Single and paired changes in a nanobody against a Bacteroidota lipocalin-like protein

The nanobody covers a polar surface of a lipocalin-like domain-containing protein from Bacteroidota. This surface is made mostly of strands and adjoining loops, and it is rich in aspartate, with asparagines and a few basic residues interspersed. All structures and binding effects described here come from computation, and none has been measured.

Target sequence: MHIRTLFTALCTMLLFASCSNNDDDVVAPPVDPNAPSSGTWKVAQFSERNEDHTSEFNGYTFTFSSTGTASALKGSVTANGTWSITNNSARFNIDFGAKSDANKPLGELTDDWRIISVSSTRIQLTDDNTSSAEVLTFTKI

Starting nanobody: QVQLVESGGGLVQAGGSLRLSCAASGSISGIGSMGWYRQAPGKQRELVAAIKRSGDIKYADSVKGRFTLSRDNAKNTVYLQMNSLKPEDTAVYYCNVRGDDDYWGQGTQVTVSS

Residues are numbered sequentially along each chain, without an antibody numbering scheme. In the starting model, CDR2 residues K52, R53 and K58 form salt bridges with target D95, D111, D112, D127 and E134, while framework D61 pairs with target R49. Each trial changes the binder and is compared with the parent sequence, meaning the best design up to that point.

Trial 1. R98K, in CDR3, makes predicted affinity much lower. The arginine forms salt bridges with target D112 and D128, whereas lysine keeps only the one to D128 and still lies near the positive target R91. Its single amino group probably cannot span two carboxylates as the broad guanidinium does. The starting design remains the parent sequence.

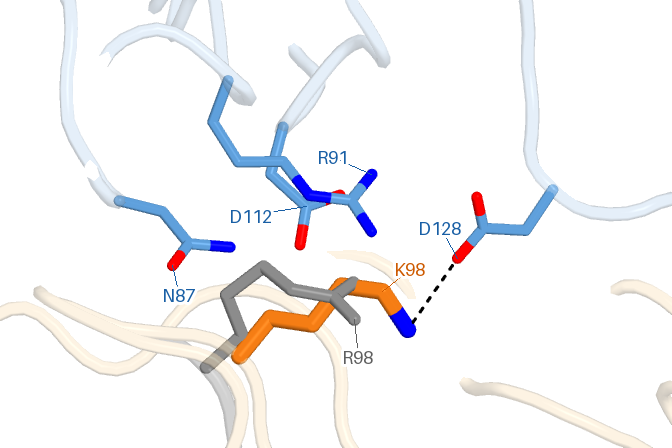
R98K beside target R91, D112 and D128, with the old side chain gray, the new one orange and target residues blue. These views use one predicted model apiece and draw its polar contacts as dashes; the text follows the consensus of the predictions, so the two can differ.

Trial 2. With K58R and Y59N in CDR2, the design ranks far worse. In the parent, K58 bridges target D127 and E134, and the backbone of Y59 hydrogen-bonds to target N129. Both could in principle survive these changes, but the variant has no reliable docked position, so the cause is unclear and the pair is dropped.

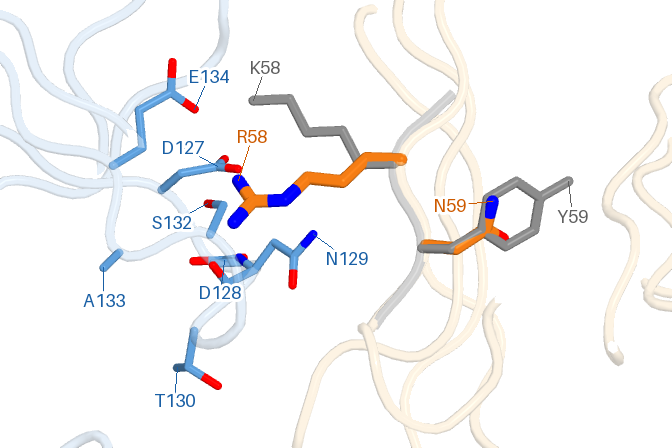
K58R and Y59N laid onto the parent's pose, near target D127, N129 and E134.

Trial 3. D56L in CDR2 and R98F in CDR3 greatly reduce predicted binding. Hydrophobic side chains replace the partners of target K99 (binder D56) and of target D112 and D128 (binder R98), and the model no longer places the nanobody with confidence. Losing these salt bridges is a plausible cause, although the two effects cannot be separated. Neither change is kept.

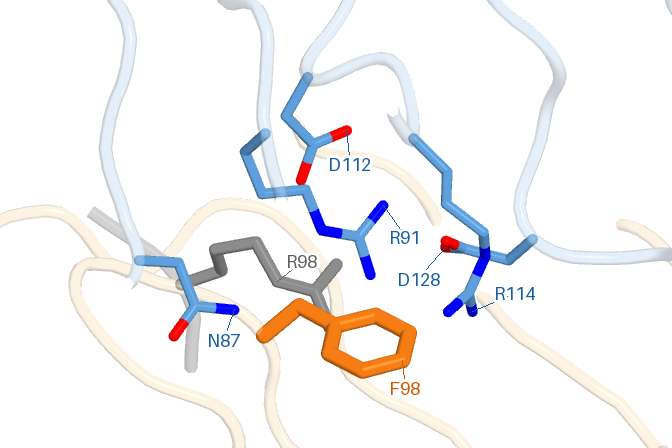
R98F among target N87, R91, D112, R114 and D128.

Trial 4. The variant carrying G32T in CDR1 and D102L in CDR3 is predicted to bind far more weakly and is discarded. G32 only grazes target D112, as D102 does target N87, and the variant's placement is uncertain. Such slight contacts do not explain the loss, which may involve loop shape.

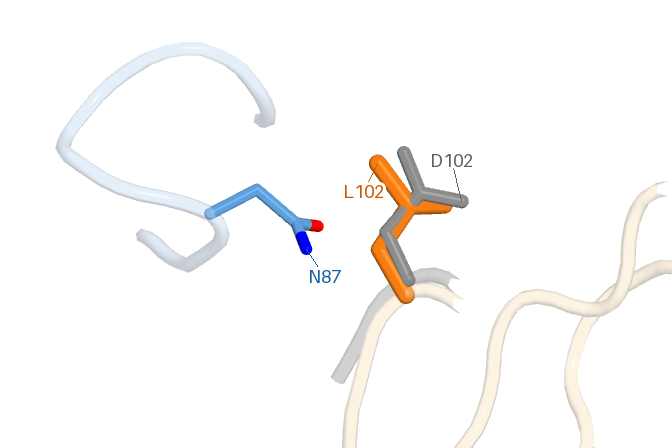
D102L laid onto the parent's pose, beside target N87.

Trial 5. S33G in CDR1, paired with R53E in CDR2, ranks far worse. Glycine lacks the hydroxyl that can bond to target D112, and glutamate puts a negative charge where arginine pairs with target D95. Either could explain why no dependable complex emerges, and the parent stands.

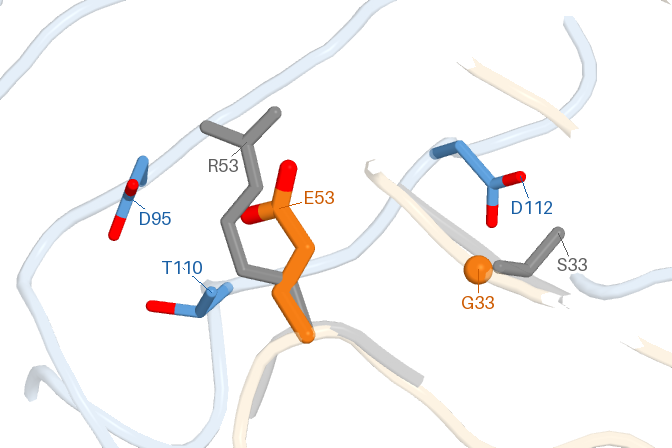
R53E and S33G laid onto the parent's pose, near target D95, T110 and D112.

Trial 6. D101S, in CDR3, leaves predicted binding essentially unchanged. Aspartate and serine both merely brush target N87, suggesting that this charge matters little in the present arrangement. D101 is retained.

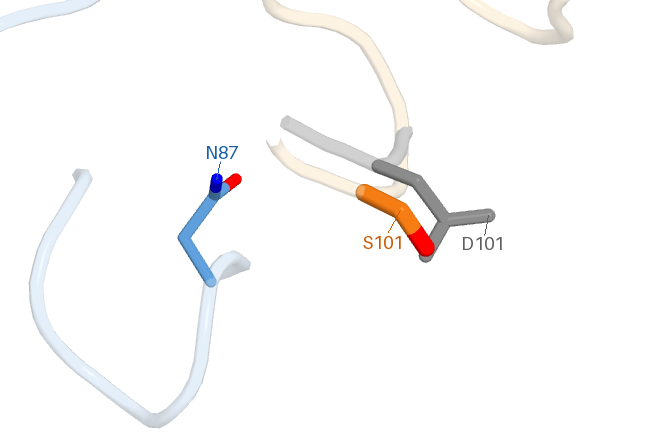
D101S beside target N87.

Trial 7. S54Y in CDR2, combined with R98K, improves predicted binding. Serine lies against target K99 and T110, with a backbone hydrogen bond to K99. Tyrosine instead hydrogen-bonds to target D95 and packs against D95, G97, A98 and T110, while K98 behaves as in trial 1. Elsewhere, binder D102 gains a hydrogen bond to target N87 and a salt bridge to R91, and the bridges from binder K52 to target D127 and binder D56 to target K99 disappear. Since R98K alone is harmful, the gain appears to come from the tyrosine and its broad ring. This double variant becomes the parent sequence.

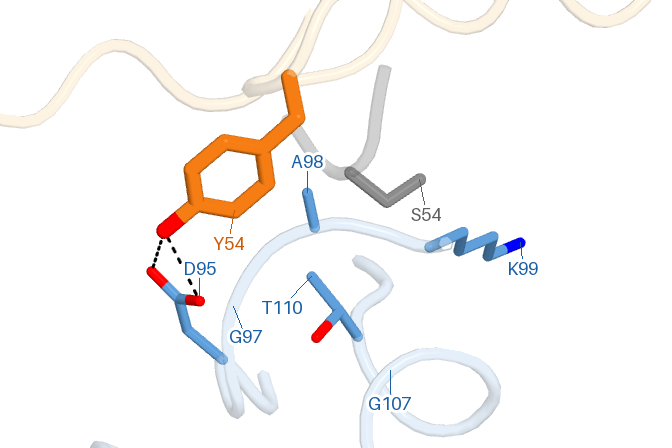
S54Y with target D95, G97, A98, K99 and T110.

Trial 8. After G99Y, in CDR3, predicted affinity is about the same. Neither residue makes lasting contact with the target, so the added ring seems to have nothing to pack against. The change is not adopted.

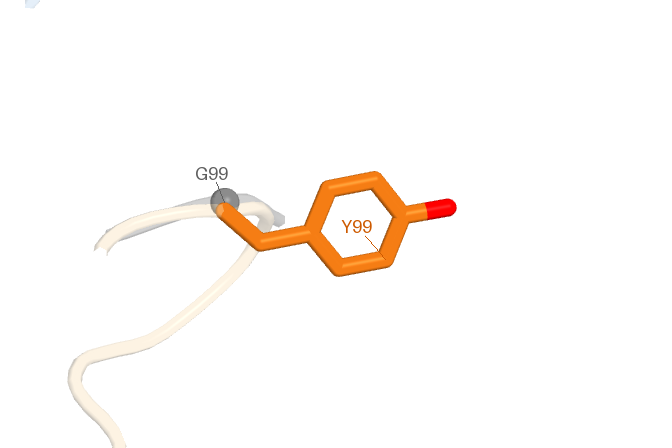
G99Y, with no target residue near enough to be drawn.

Trial 9. Y54D and Y59F, both in CDR2, give much lower predicted affinity, and the parent is kept. The variant cannot be docked convincingly. Aspartate removes the ring and brings a like charge toward target D95, whereas phenylalanine could still make the backbone bond to target N129. Position 54 is therefore the likelier cause, though it is not isolated here.

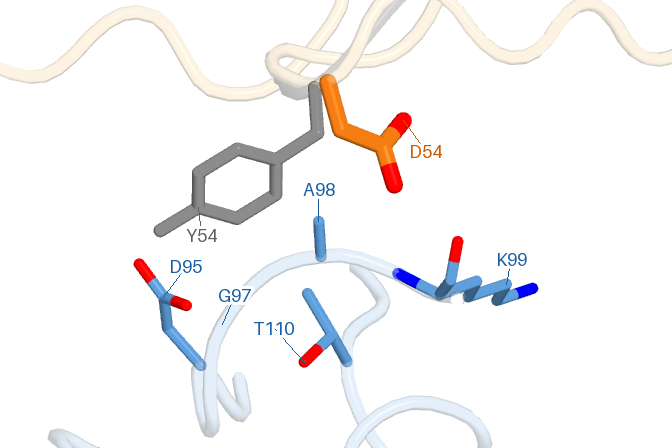
Y54D laid onto the parent's pose, near target D95, A98 and T110.

Trial 10. Y54R ranks far worse. Arginine packs only on target T110, giving up the tyrosine's contacts with D95, G97 and A98. It forms no salt bridge with D95, which suggests that shape and packing count for more here than complementary charge. The tyrosine stays.

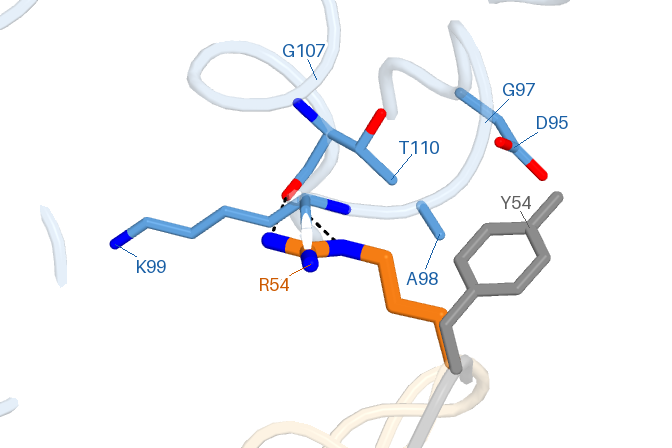
Y54R with target D95, G97, A98 and T110.

Trial 11. R53H and K98N together sharply reduce predicted binding. Histidine, shorter and mostly neutral, scarcely reaches target D95, the arginine's salt-bridge partner. Asparagine still packs on target R91 but trades the bridge to D128 for a hydrogen bond to D112, and binder D61 loses its backbone bond to target S131. The loss cannot be assigned to one change, and both are dropped.

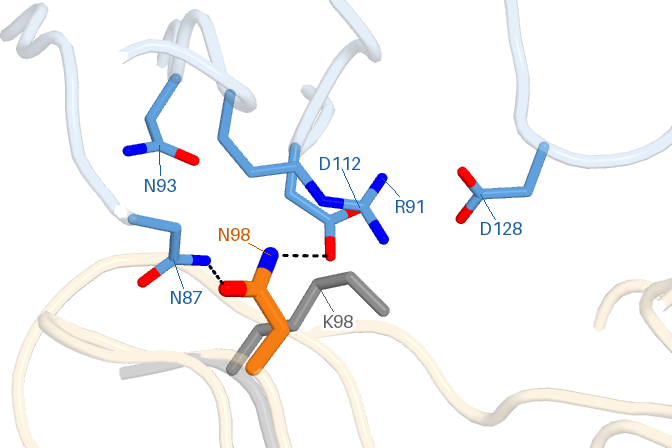
K98N among target N87, R91, N93, D112 and D128.

Trial 12. The design with Y54S and D56S is predicted to bind much more weakly. S54 makes only glancing contact with target D95 and T110, and binder R53 loses its bridge to D95. S56 packs on target A98, and binder K52 on target D111, but these gains apparently cannot offset the losses. The parent is unchanged.

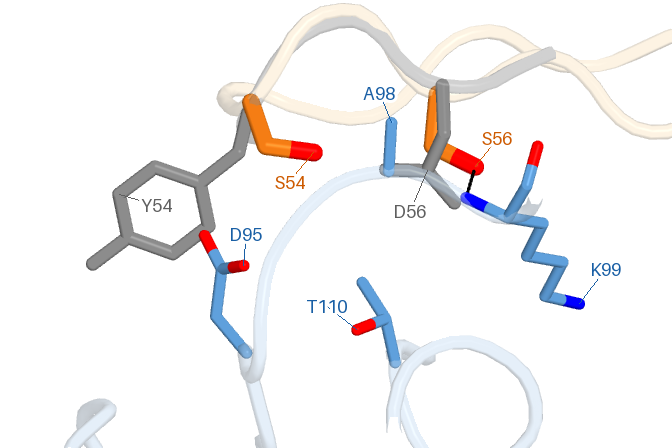
Y54S and D56S near target D95, A98, K99 and T110, with the parent laid onto the new pose.

Trial 13. K98D gives higher predicted affinity. Lysine bridges target D128 but sits beside the like-charged R91, whereas aspartate forms a salt bridge with R91 and hydrogen-bonds to N87, packing on both. Binder K52 takes over the bridge to D128, though it now lies near R91, and binder S33 and Y37 lose their hydrogen bonds to target D112 and D128. CDR2 also resettles, with R53 hydrogen-bonding to target T86, N93 and D112, and Y54 packing on N93, I94, D95, T110 and D111. Turning a repulsion into an attraction probably favors this rearranged interface, and the variant becomes the parent sequence.

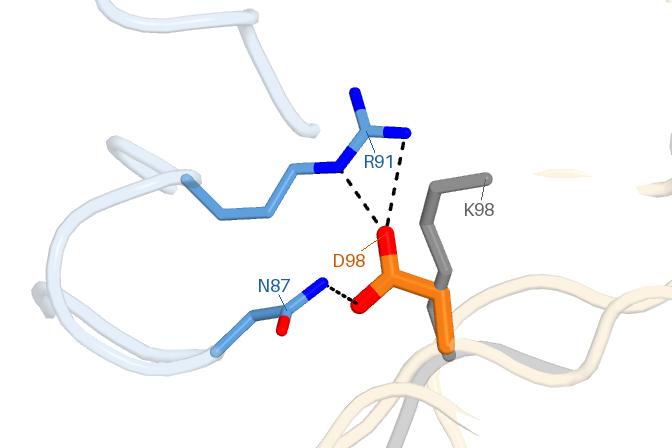
K98D with target N87 and R91, with the earlier binder laid onto the new pose.

Trial 14. For G30R in CDR1 with Y54S, predicted binding is greatly reduced and the binder's position is unresolved. G30 has no stable target contact, while Y54 covers a patch running from target N93 to D111. The missing ring is the more likely explanation, although an effect of arginine on CDR1 cannot be excluded. The pair is not carried forward.

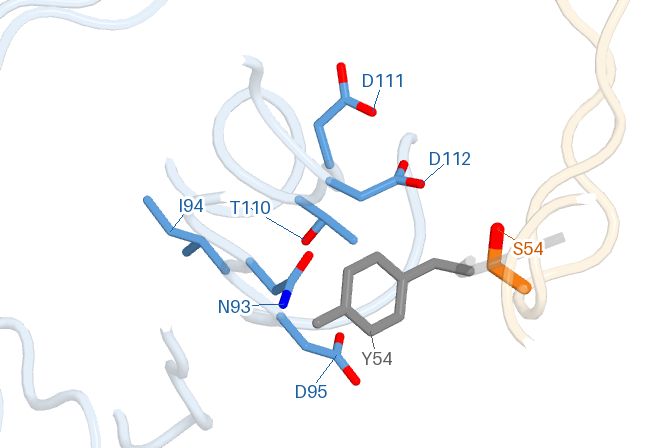
Y54S laid onto the parent's pose, near target N93, I94, D95, T110 and D111.

Trial 15. R53H with Y54K ranks far worse, so the parent stands. Histidine is probably too short to reproduce the arginine's hydrogen bonds to target T86 and N93, and lysine lacks the tyrosine's flat packing face. No trustworthy complex is available to show which matters more.

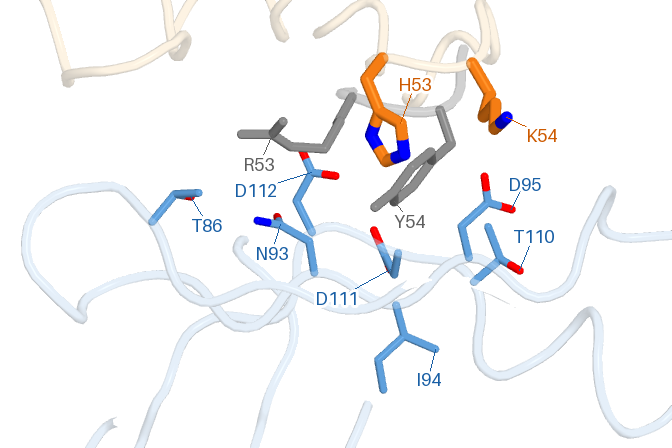
Y54K and R53H near target T86, N93, D95, T110 and D112.

Trial 16. D102G makes predicted affinity much lower and is rejected. In the parent, D102 packs on target N87 and hydrogen-bonds to it through the backbone, while the variant finds no well-defined position. Glycine could make that bond, so lost packing or a more flexible CDR3 may be responsible.

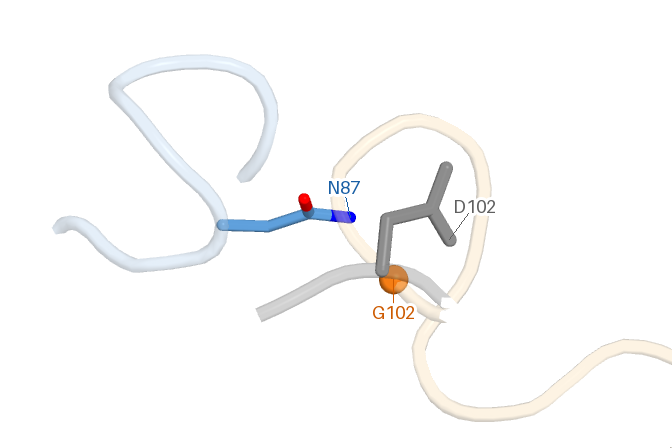
D102G laid onto the parent's pose, beside target N87.

Trial 17. With Y54E, the nanobody is predicted to bind far more weakly. Its placement becomes uncertain, plausibly because glutamate gives up the ring's packing and puts a negative charge near target D95 and D111. The tyrosine is retained.

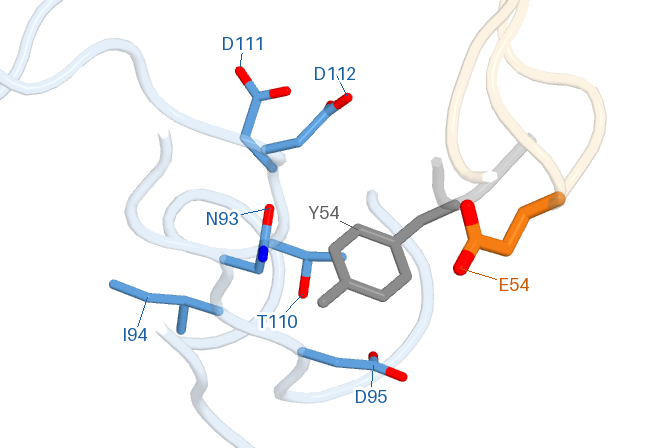
Y54E laid onto the parent's pose, near target N93, D95, T110 and D111.

The best design overall is that of trial 13, which differs from the start by S54Y and R98D. It ranks far better than the starting nanobody, and its interface is predicted with confidence.

Final nanobody: QVQLVESGGGLVQAGGSLRLSCAASGSISGIGSMGWYRQAPGKQRELVAAIKRYGDIKYADSVKGRFTLSRDNAKNTVYLQMNSLKPEDTAVYYCNVDGDDDYWGQGTQVTVSS

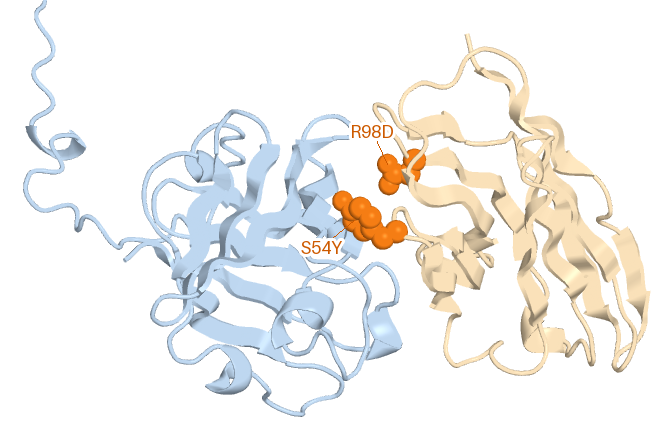
The whole final complex, with the target pale blue, the binder pale orange and the side chains that differ from the start as orange spheres.

For this target, the predictions favor a binder that matches charge locally and adds one well-placed aromatic ring. In CDR2, tyrosine at 54 covers target N93 to D95, T110 and D111, and arginine at 53 bonds to T86, N93 and D112. Lysines at 52 and 58 pair with target D112 and D128, and with D111 and D127, respectively. In CDR3, the predictions favor aspartate at 98, facing target R91, and at 102, against N87, while binder D100 and D101 add hydrogen bonds to target N87 and N88. Binder L47, Y59 and D61 support the interface at target D128, N129, S131 and R49, though none is tested alone. The changes to avoid are small or charged residues at 54, glycine at 102 and, on evidence from paired changes only, replacement of R53. Added bulk at 99, away from the target, brings no predicted benefit.